A binder for this site on a bacterial lactate/malate family dehydrogenase faces a familiar chemical problem. It must cover nonpolar side chains on the target's strands and helices while accommodating the charges and exposed backbone around them.

Target sequence: MANKITIIGAGQVGSTVAYALTLKQLASEIVIIDIIKDKAMGEAMDIRQGTPFIGPVNVRDGDYEDAKGSDIVIFTSGVGRKPGQSRLDLTQTNVDIAKSVIPVITKACPNALYVIVANPVDILTYQFIKMSGIPASRIFGTG

Starting sequence of the 78-residue helical minibinder: MSELEFYARFLEEYARSIKNPEVREKKERIARDFREKVDSLSPGIARTYVRIIVVLYLLFNPDGLPAEYLKEIGRRYL

Computed backbone of the complex, before any changes:
Amino acid sequence: MANKITIIGAGQVGSTVAYALTLKQLASEIVIIDIIKDKAMGEAMDIRQGTPFIGPVNVRDGDYEDAKGSDIVIFTSGVGRKPGQSRLDLTQTNVDIAKSVIPVITKACPNALYVIVANPVDILTYQFIKMSGIPASRIFGTG
Amino acid sequence: MSELEFYARFLEEYARSIKNPEVREKKERIARDFREKVDSLSPGIARTYVRIIVVLYLLFNPDGLPAEYLKEIGRRYL
Repeated sequence: MANKITIIGAGQVGSTVAYALTLKQLASEIVIIDIIKDKAMGEAMDIRQGTPFIGPVNVRDGDYEDAKGSDIVIFTSGVGRKPGQSRLDLTQTNVDIAKSVIPVITKACPNALYVIVANPVDILTYQFIKMSGIPASRIFGTG
Repeated sequence: MSELEFYARFLEEYARSIKNPEVREKKERIARDFREKVDSLSPGIARTYVRIIVVLYLLFNPDGLPAEYLKEIGRRYL
């Protein structure tokens, strides 16, 4: 009975998850957060336009302050591979993004369950455990 | 069947459906990790977590399973 879910990342993975959670009525409140604010706002607006036909879910974009009180945080953050980028370069970029986010989101949501979807999932899961005060028992990588 | 057992069964059944032994073993470890950790969660949060995992596997089909099998999983576990 999770009432509030925050999704970190409004890329294809995060937006698809947010939409699916709305369709399945798995939360009453969904906060979408992205470093590119217009992406989060656009995805939240798109999903909200559908909720009169689906059921009551409060879907909004927000900052990390808006994530406070979330029962579950789903981390999907990362950028797509740019032309000329190696897999190692992309991994380092996504690791650096996670390093900037982890302290802020885990401070805002110290009691949440963390679901790590972003790649490389094993590395990012380890980073969450190491960089936060969140018990390992509340941090799940999806593999 | 307890709520924990119901959801853990999804992860195990999903893992068993994977033909590649390395991928299957990885998914079996995920099922064991869930069982070891989930008792620290409220039943409601544990239920929502597994439903999120079902949704993720159905949406992205990361292991390339047949569509008919994924439809059955969705019907049974969502």

Every binding verdict here derives from a predicted structure, so structures and outcomes alike are computed, not measured. Mutated positions always belong to the binder. Each mutant is built from and compared with the incumbent, the best design so far.

## Mutant 1

The mutations are K to M at position 37 and L to Q at 56. K37 hydrogen-bonds to the backbone of target A136 and I139, while L56 rests against target V117 and T142. Set against the incumbent, the mutant is predicted to bind far less well. No reliable complex emerges. Methionine cannot donate lysine's hydrogen bonds and glutamine makes a nonpolar contact polar, so either could be responsible.

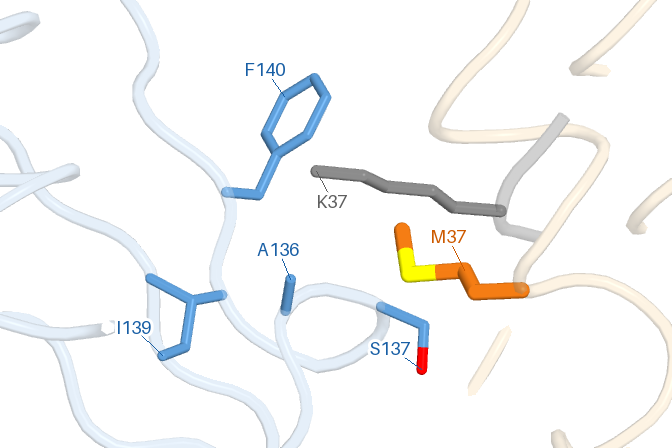
K to M at position 37 near target A136, I139 and F140, with the old side chain gray, the new orange and target residues blue. These views use one predicted model apiece and draw its polar contacts as dashes; the text goes by what most predictions agree on, which may be fewer bonds.

## Mutant 2

K to I at position 27 accompanies Y to H at 49. K27 bonds to the backbone of target G143, and Y49 covers target L113, V115 and F140. The pair severely compromises predicted affinity, leaving the binder's placement uncertain. Histidine, smaller and more polar, may cover that hydrophobic patch poorly.

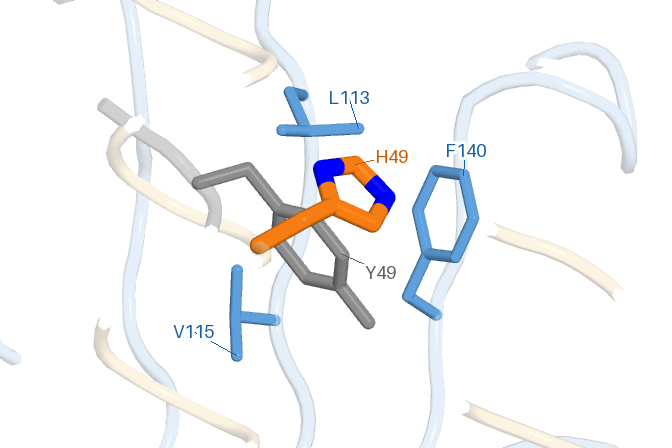
Y to H at position 49, overlaid on the earlier pose, with target L113, V115 and F140.

## Mutant 3

Next come K to T at position 27, L to M at 41 and I to M at 52. K27 reaches target G143, L41 meets target L113 and F140, and I52 meets target I72 and I74. For this binder, the combination hinders predicted binding, and docking is unresolved. Flexible methionines may fit less snugly than branched side chains.

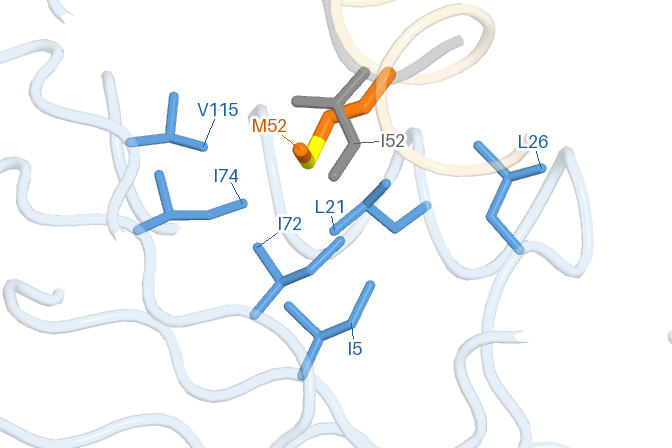
I to M at position 52 near target I72, I74 and V115.

## Mutant 4

L to F at position 41 joins Y to G at 49. Both original residues touch target L113 and F140. For binding, the pair is computed to be very harmful, with no dependable arrangement of the chains. Glycine removes the ring and tends to weaken helices, which phenylalanine at 41 may be unable to offset.

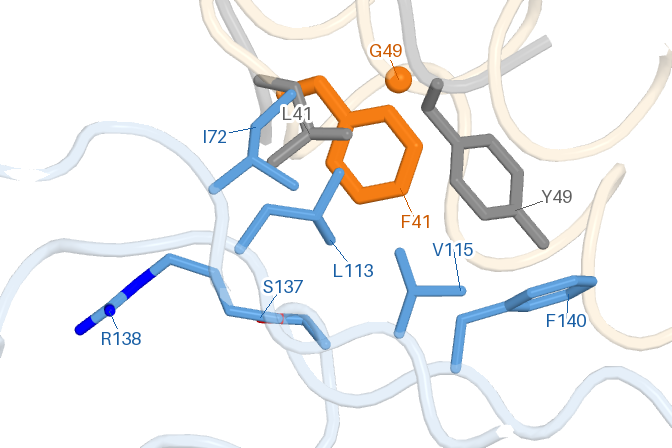
Y to G at position 49 and L to F at 41, with target L113, V115 and F140.

## Mutant 5

The mutations are K to W at position 37, L to E at 41 and R to I at 51. K37 and L41 both contact target F140, and R51 lies against target L26. With these, modelled association seems to deteriorate sharply, and no trustworthy pose remains. Lost hydrogen bonds and a charge beside hydrophobic surface are plausible causes.

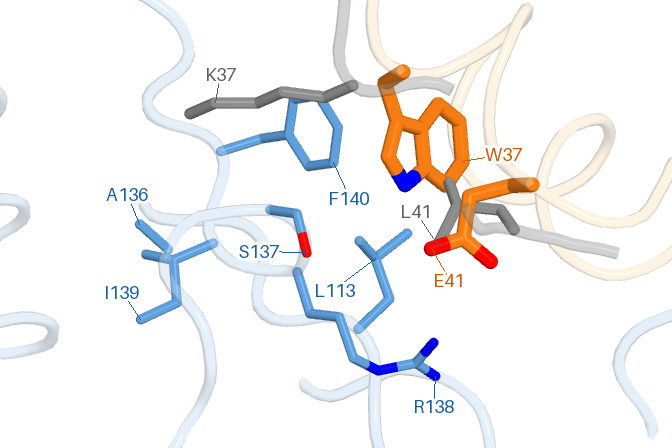
K to W at position 37 and L to E at 41, overlaid on the earlier pose, with target L113, I139 and F140.

## Mutant 6

This mutant carries S to H at position 40, L to Q at 65 and Y to E at 77. S40 grazes target S137, and the others make no lasting contact. Its predicted binding is superior, and it becomes the incumbent. H40 sits more fully against S137, though binder K27 loses its backbone bond. Histidine's longer reach may help, but the two remote polar substitutions could also contribute.

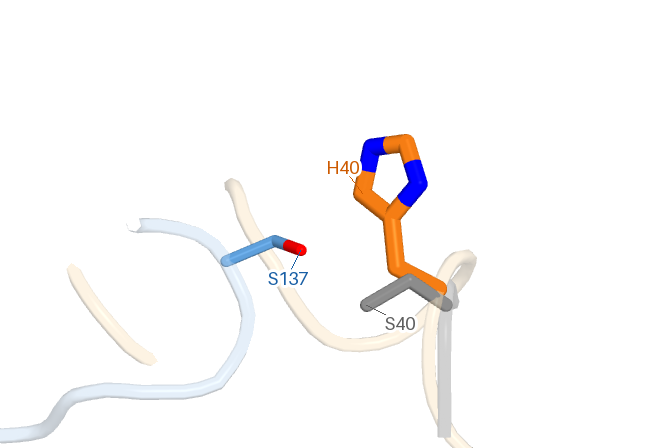
S to H at position 40 beside target S137.

## Mutant 7

I to W at position 45 accompanies T to F at 48. I45 touches target A2, D71 and L113, while T48 touches target I72 and bonds to A2's backbone. The mutations greatly reduce predicted affinity, and the model cannot place the binder reliably. Two large rings a helical turn apart may crowd the interface.

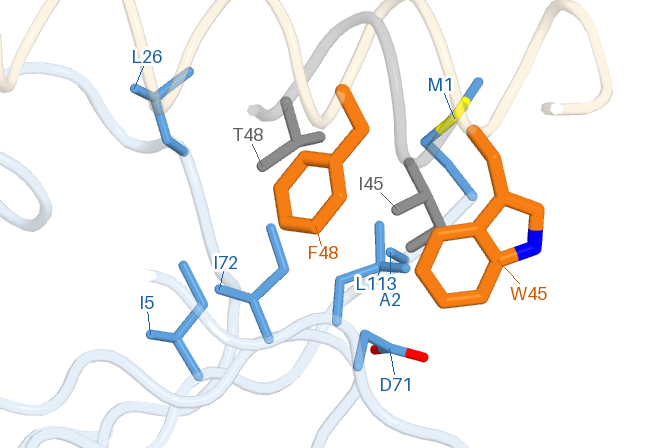
T to F at position 48 and I to W at 45, with target A2, I72 and L113.

## Mutant 8

L to D at position 41 joins I to M at 45. Both original side chains contact target L113. The pair strongly hinders predicted binding, and the complex is poorly defined. Like glutamate earlier, aspartate at 41 would be costly to bury, although the methionine may share the blame.

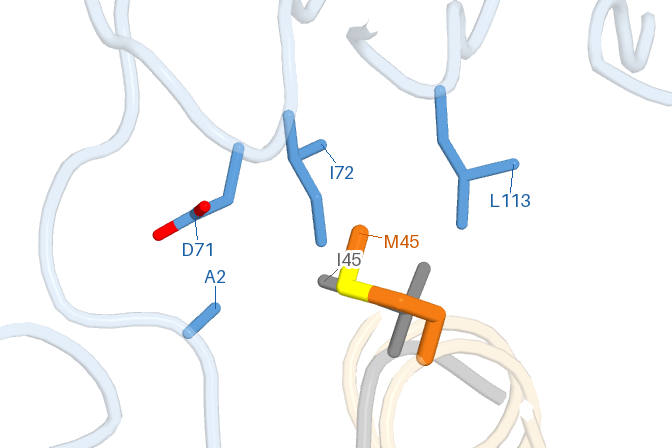
I to M at position 45 near target A2, D71 and L113.

## Mutant 9

The mutations are D to R at position 33, I to V at 45 and L to I at 59. These residues meet target F140, L113 and T16, respectively, among others. The set is predicted to be very harmful, and no convincing docking results. With a charge reversal and two shape changes combined, the cause is unclear.

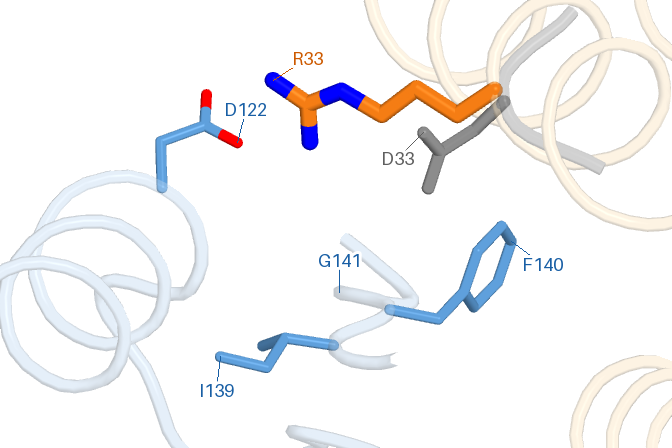
D to R at position 33 near target D122 and F140.

## Mutant 10

Here I to R at position 45 comes with F to I at 60 and L to F at 78. I45 contacts target A2, D71 and L113, F60 touches target V13, and L78 has no regular partner. Modelled association seems to deteriorate. R45 bonds to the backbone of target N111, and I60 meets target V117. Binder K26 replaces R29 in a salt bridge with target D122, and K37 leaves target F140. The new contacts apparently do not repay those lost.

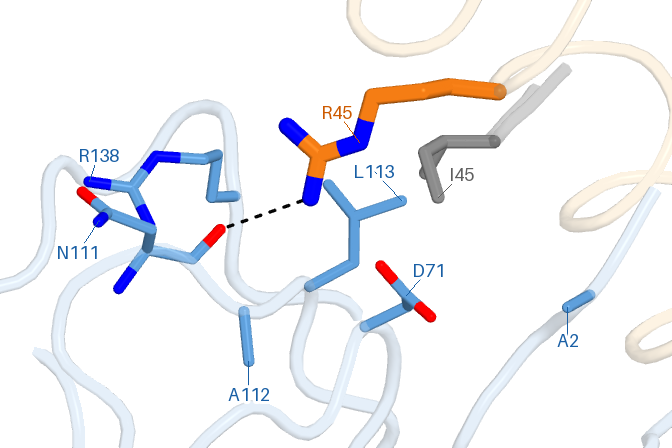
I to R at position 45 near target D71, N111 and L113.

## Mutant 11

The mutations are R to V at position 29, Y to W at 49 and R to L at 51. R29 pairs with target D122, Y49 covers target V115 and F140, and R51 meets target L26. Predicted binding is far inferior to the incumbent's, with no settled pose. Valine cannot keep the salt bridge, and tryptophan may fit the tyrosine's space badly.

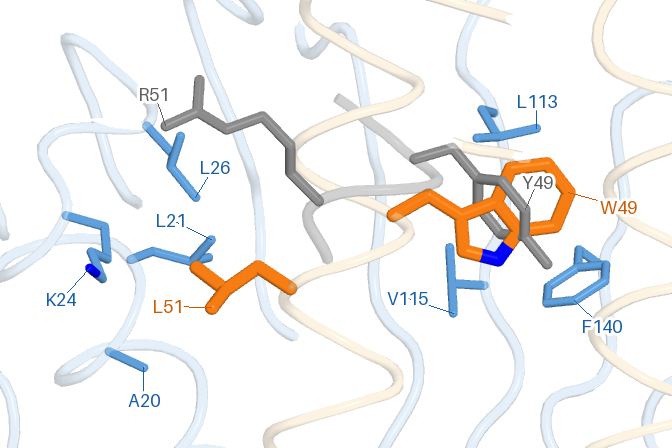
Y to W at position 49 and R to L at 51, with target L26, V115 and F140.

## Mutant 12

I to V at position 73 accompanies G to A at 74, both in the binder's fourth helix and without sustained target contact. The pair greatly boosts predicted affinity and is carried forward. Neither new residue engages the target. Binder F34 gains contact with target F140 as D33 and L41 lose it, and T48 loses its backbone bond. These exchanges hardly explain the gain. Alanine favors helices more than glycine does, so a steadier fold is one possibility.

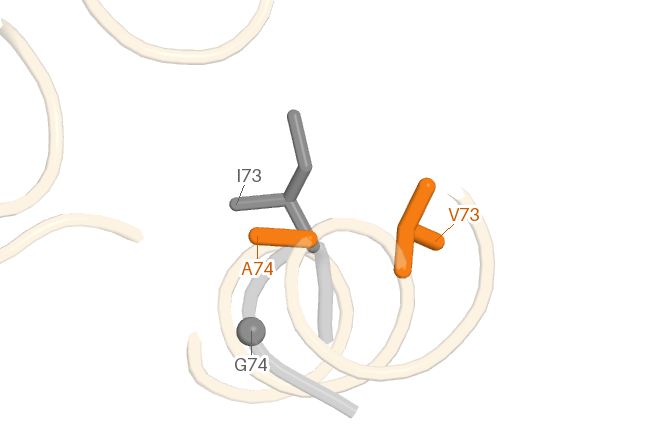
I to V at position 73 and G to A at 74, with no target residue near enough to draw.

## Mutant 13

This mutant combines R to S at position 51, V to I at 55 and L to Q at 56. R51 now bonds to the backbone of target K24, while V55 and L56 lightly brush target A20 and V17, respectively. The combination strongly hinders predicted binding. I55 meets A20 more firmly, but S51 and Q56 only skim the surface. Serine is probably too short to replace arginine's bond.

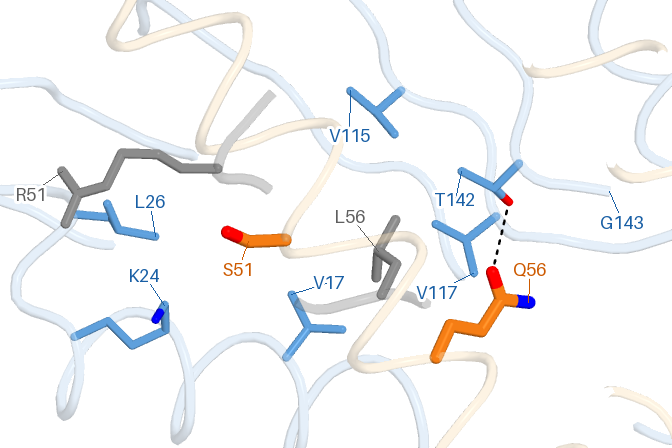
R to S at position 51 and L to Q at 56, with target V17, K24, L26 and V117.

## Mutant 14

H to N at position 40 joins L to I at 56. H40 rests on target S137, and L56 grazes target V17, V115, V117 and T142. The pair is computed to be very harmful to binding. N40 scarcely reaches S137, and I56 settles against V117. Binder F34 loses target F140 and R51 loses its backbone bond, suggesting that small shape changes disturb the wider fit.

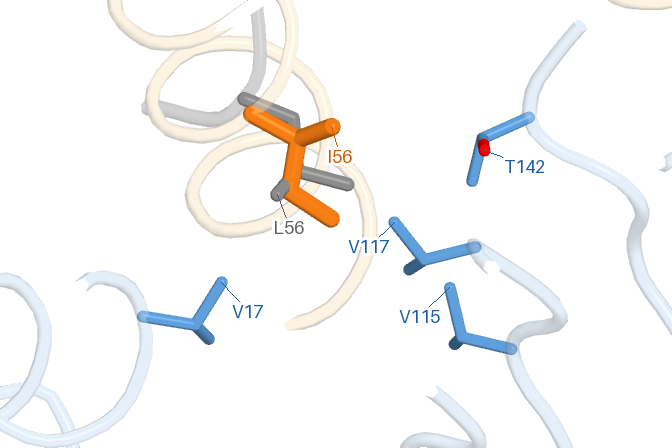
L to I at position 56 near target V17, V115, V117 and T142.

## Mutant 15

The mutations are V to A at position 38, I to T at 45 and Y to N at 57. Only I45 consistently touches the target, at A2, D71 and L113. Modelled association seems to improve, and this mutant becomes the incumbent. T45 contacts target I72 and L113. Binder Y49 gains target L113, L56 gains V17, and K26 gains G143. Smaller side chains may let the helix seat better, though no single mutation can be credited.

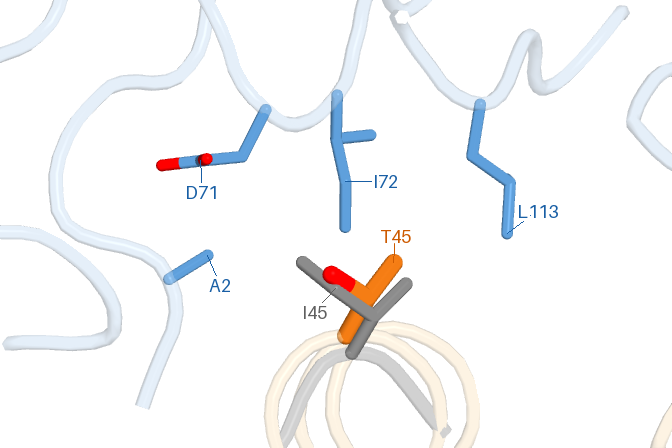
I to T at position 45 near target A2, D71, I72 and L113.

## Mutant 16

D to S at position 33 accompanies Y to I at 49. D33 grazes target I139 and F140, while Y49 spans target L113, V115 and F140. Predicted binding is far inferior. S33 loses contact, and I49 keeps only F140. Hydrophobicity alone seems insufficient at 49, where tyrosine's shape may matter.

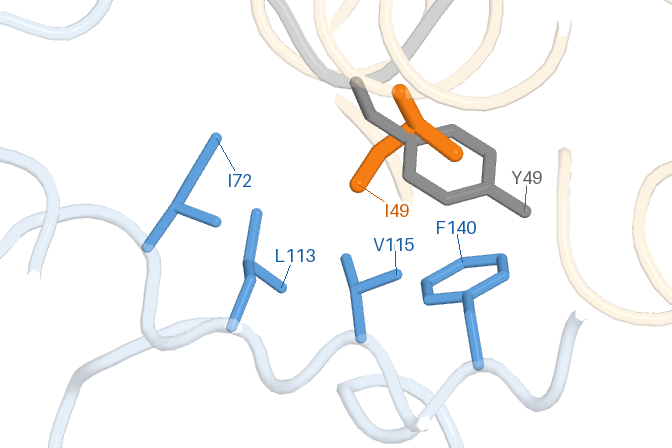
Y to I at position 49 near target L113, V115 and F140.

## Mutant 17

The mutations are K to L at position 26, R to Q at 29 and L to M at 56. These residues contact target G143, D122 and V17, respectively. Together the changes compromise predicted affinity. L26 and Q29 of the binder disengage, M56 reaches target V17, V117 and T142, and the binder shifts. Losing the salt bridge and K37's bond to target A136 may outweigh the added contacts.

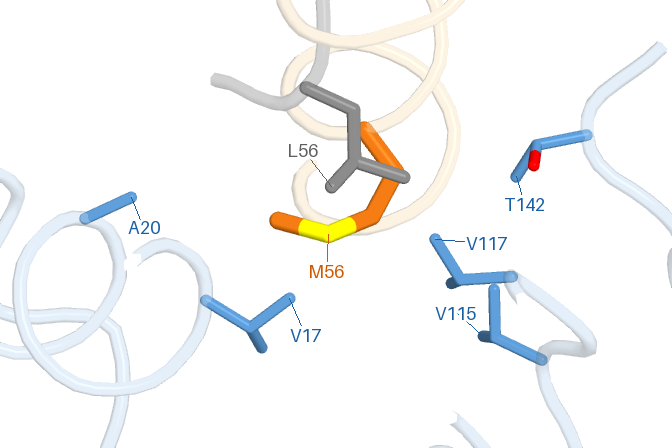
L to M at position 56 near target V17, V117 and T142.

## Mutant 18

D to M at position 33 comes with G to L at 44 and V to F at 55. The originals only graze the target, near F140, A2 and A20, respectively. The set severely hinders predicted binding, leaving the docking in doubt. Light contact need not mean spare room, and the larger side chains may clash.

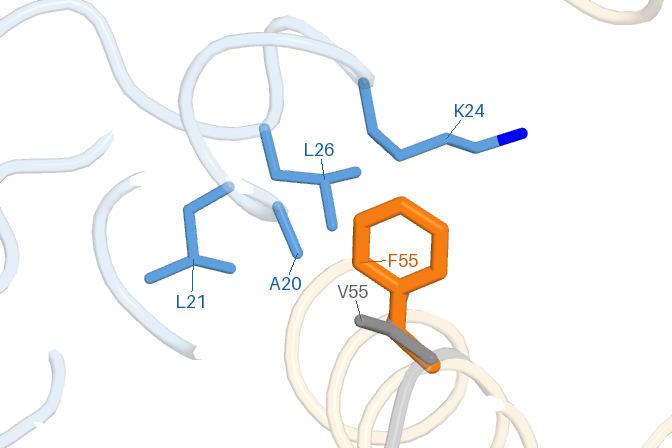
V to F at position 55 near target A20, L21, K24 and L26.

## Mutant 19

K to R at position 37 joins R to M at 51. K37 bonds to the backbone of target A136 and I139, and R51 to that of target K24. The pair is predicted to be very harmful, and no credible complex forms. Methionine forfeits a hydrogen bond, while arginine keeps lysine's charge but perhaps not its geometry.

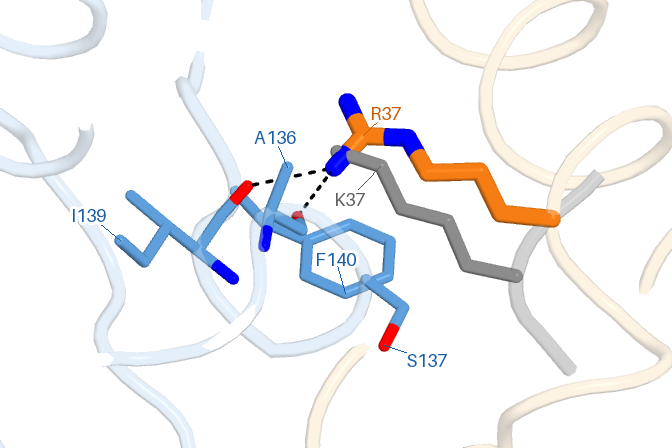
K to R at position 37 near target A136, S137, I139 and F140.

## What the target wants

The best design is mutant 15, which includes the mutations of mutants 6 and 12. It has a confidently modelled interface and is predicted to bind far better than the starting design.

Final sequence: MSELEFYARFLEEYARSIKNPEVREKKERIARDFREKADHLSPGTARTYVRIIVVLNLLFNPDGQPAEYLKEVARREL

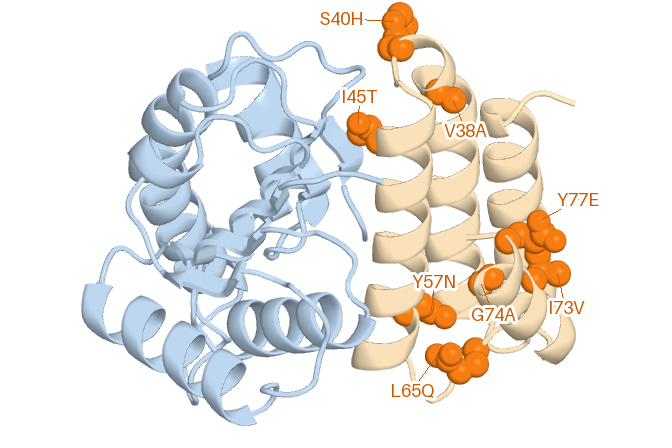
The final complex, with the target pale blue, the binder pale orange and side chains differing from the start as orange spheres.

The predictions favor a closely fitted hydrophobic center. Binder L41 and Y49 cover target L113 and F140, I52 meets target I72 and I74, and L56, L59 and F60 gather around target V17. Compact threonines suit positions 45 and 48, and histidine at 40 reaches target S137. Long, positively charged side chains secure the edges, with binder R29 pairing with target D122, and K37 and R51 bonding to target backbone. Positions outside the interface, such as 73 and 74, also deserve attention.

Because mutations always come in groups, the cautions are inferences. The predictions disfavor replacing K37, L41, Y49, R51 or L56, even with similar residues, removing the charge at 29, and adding bulk at 44, 45, 48 or 55.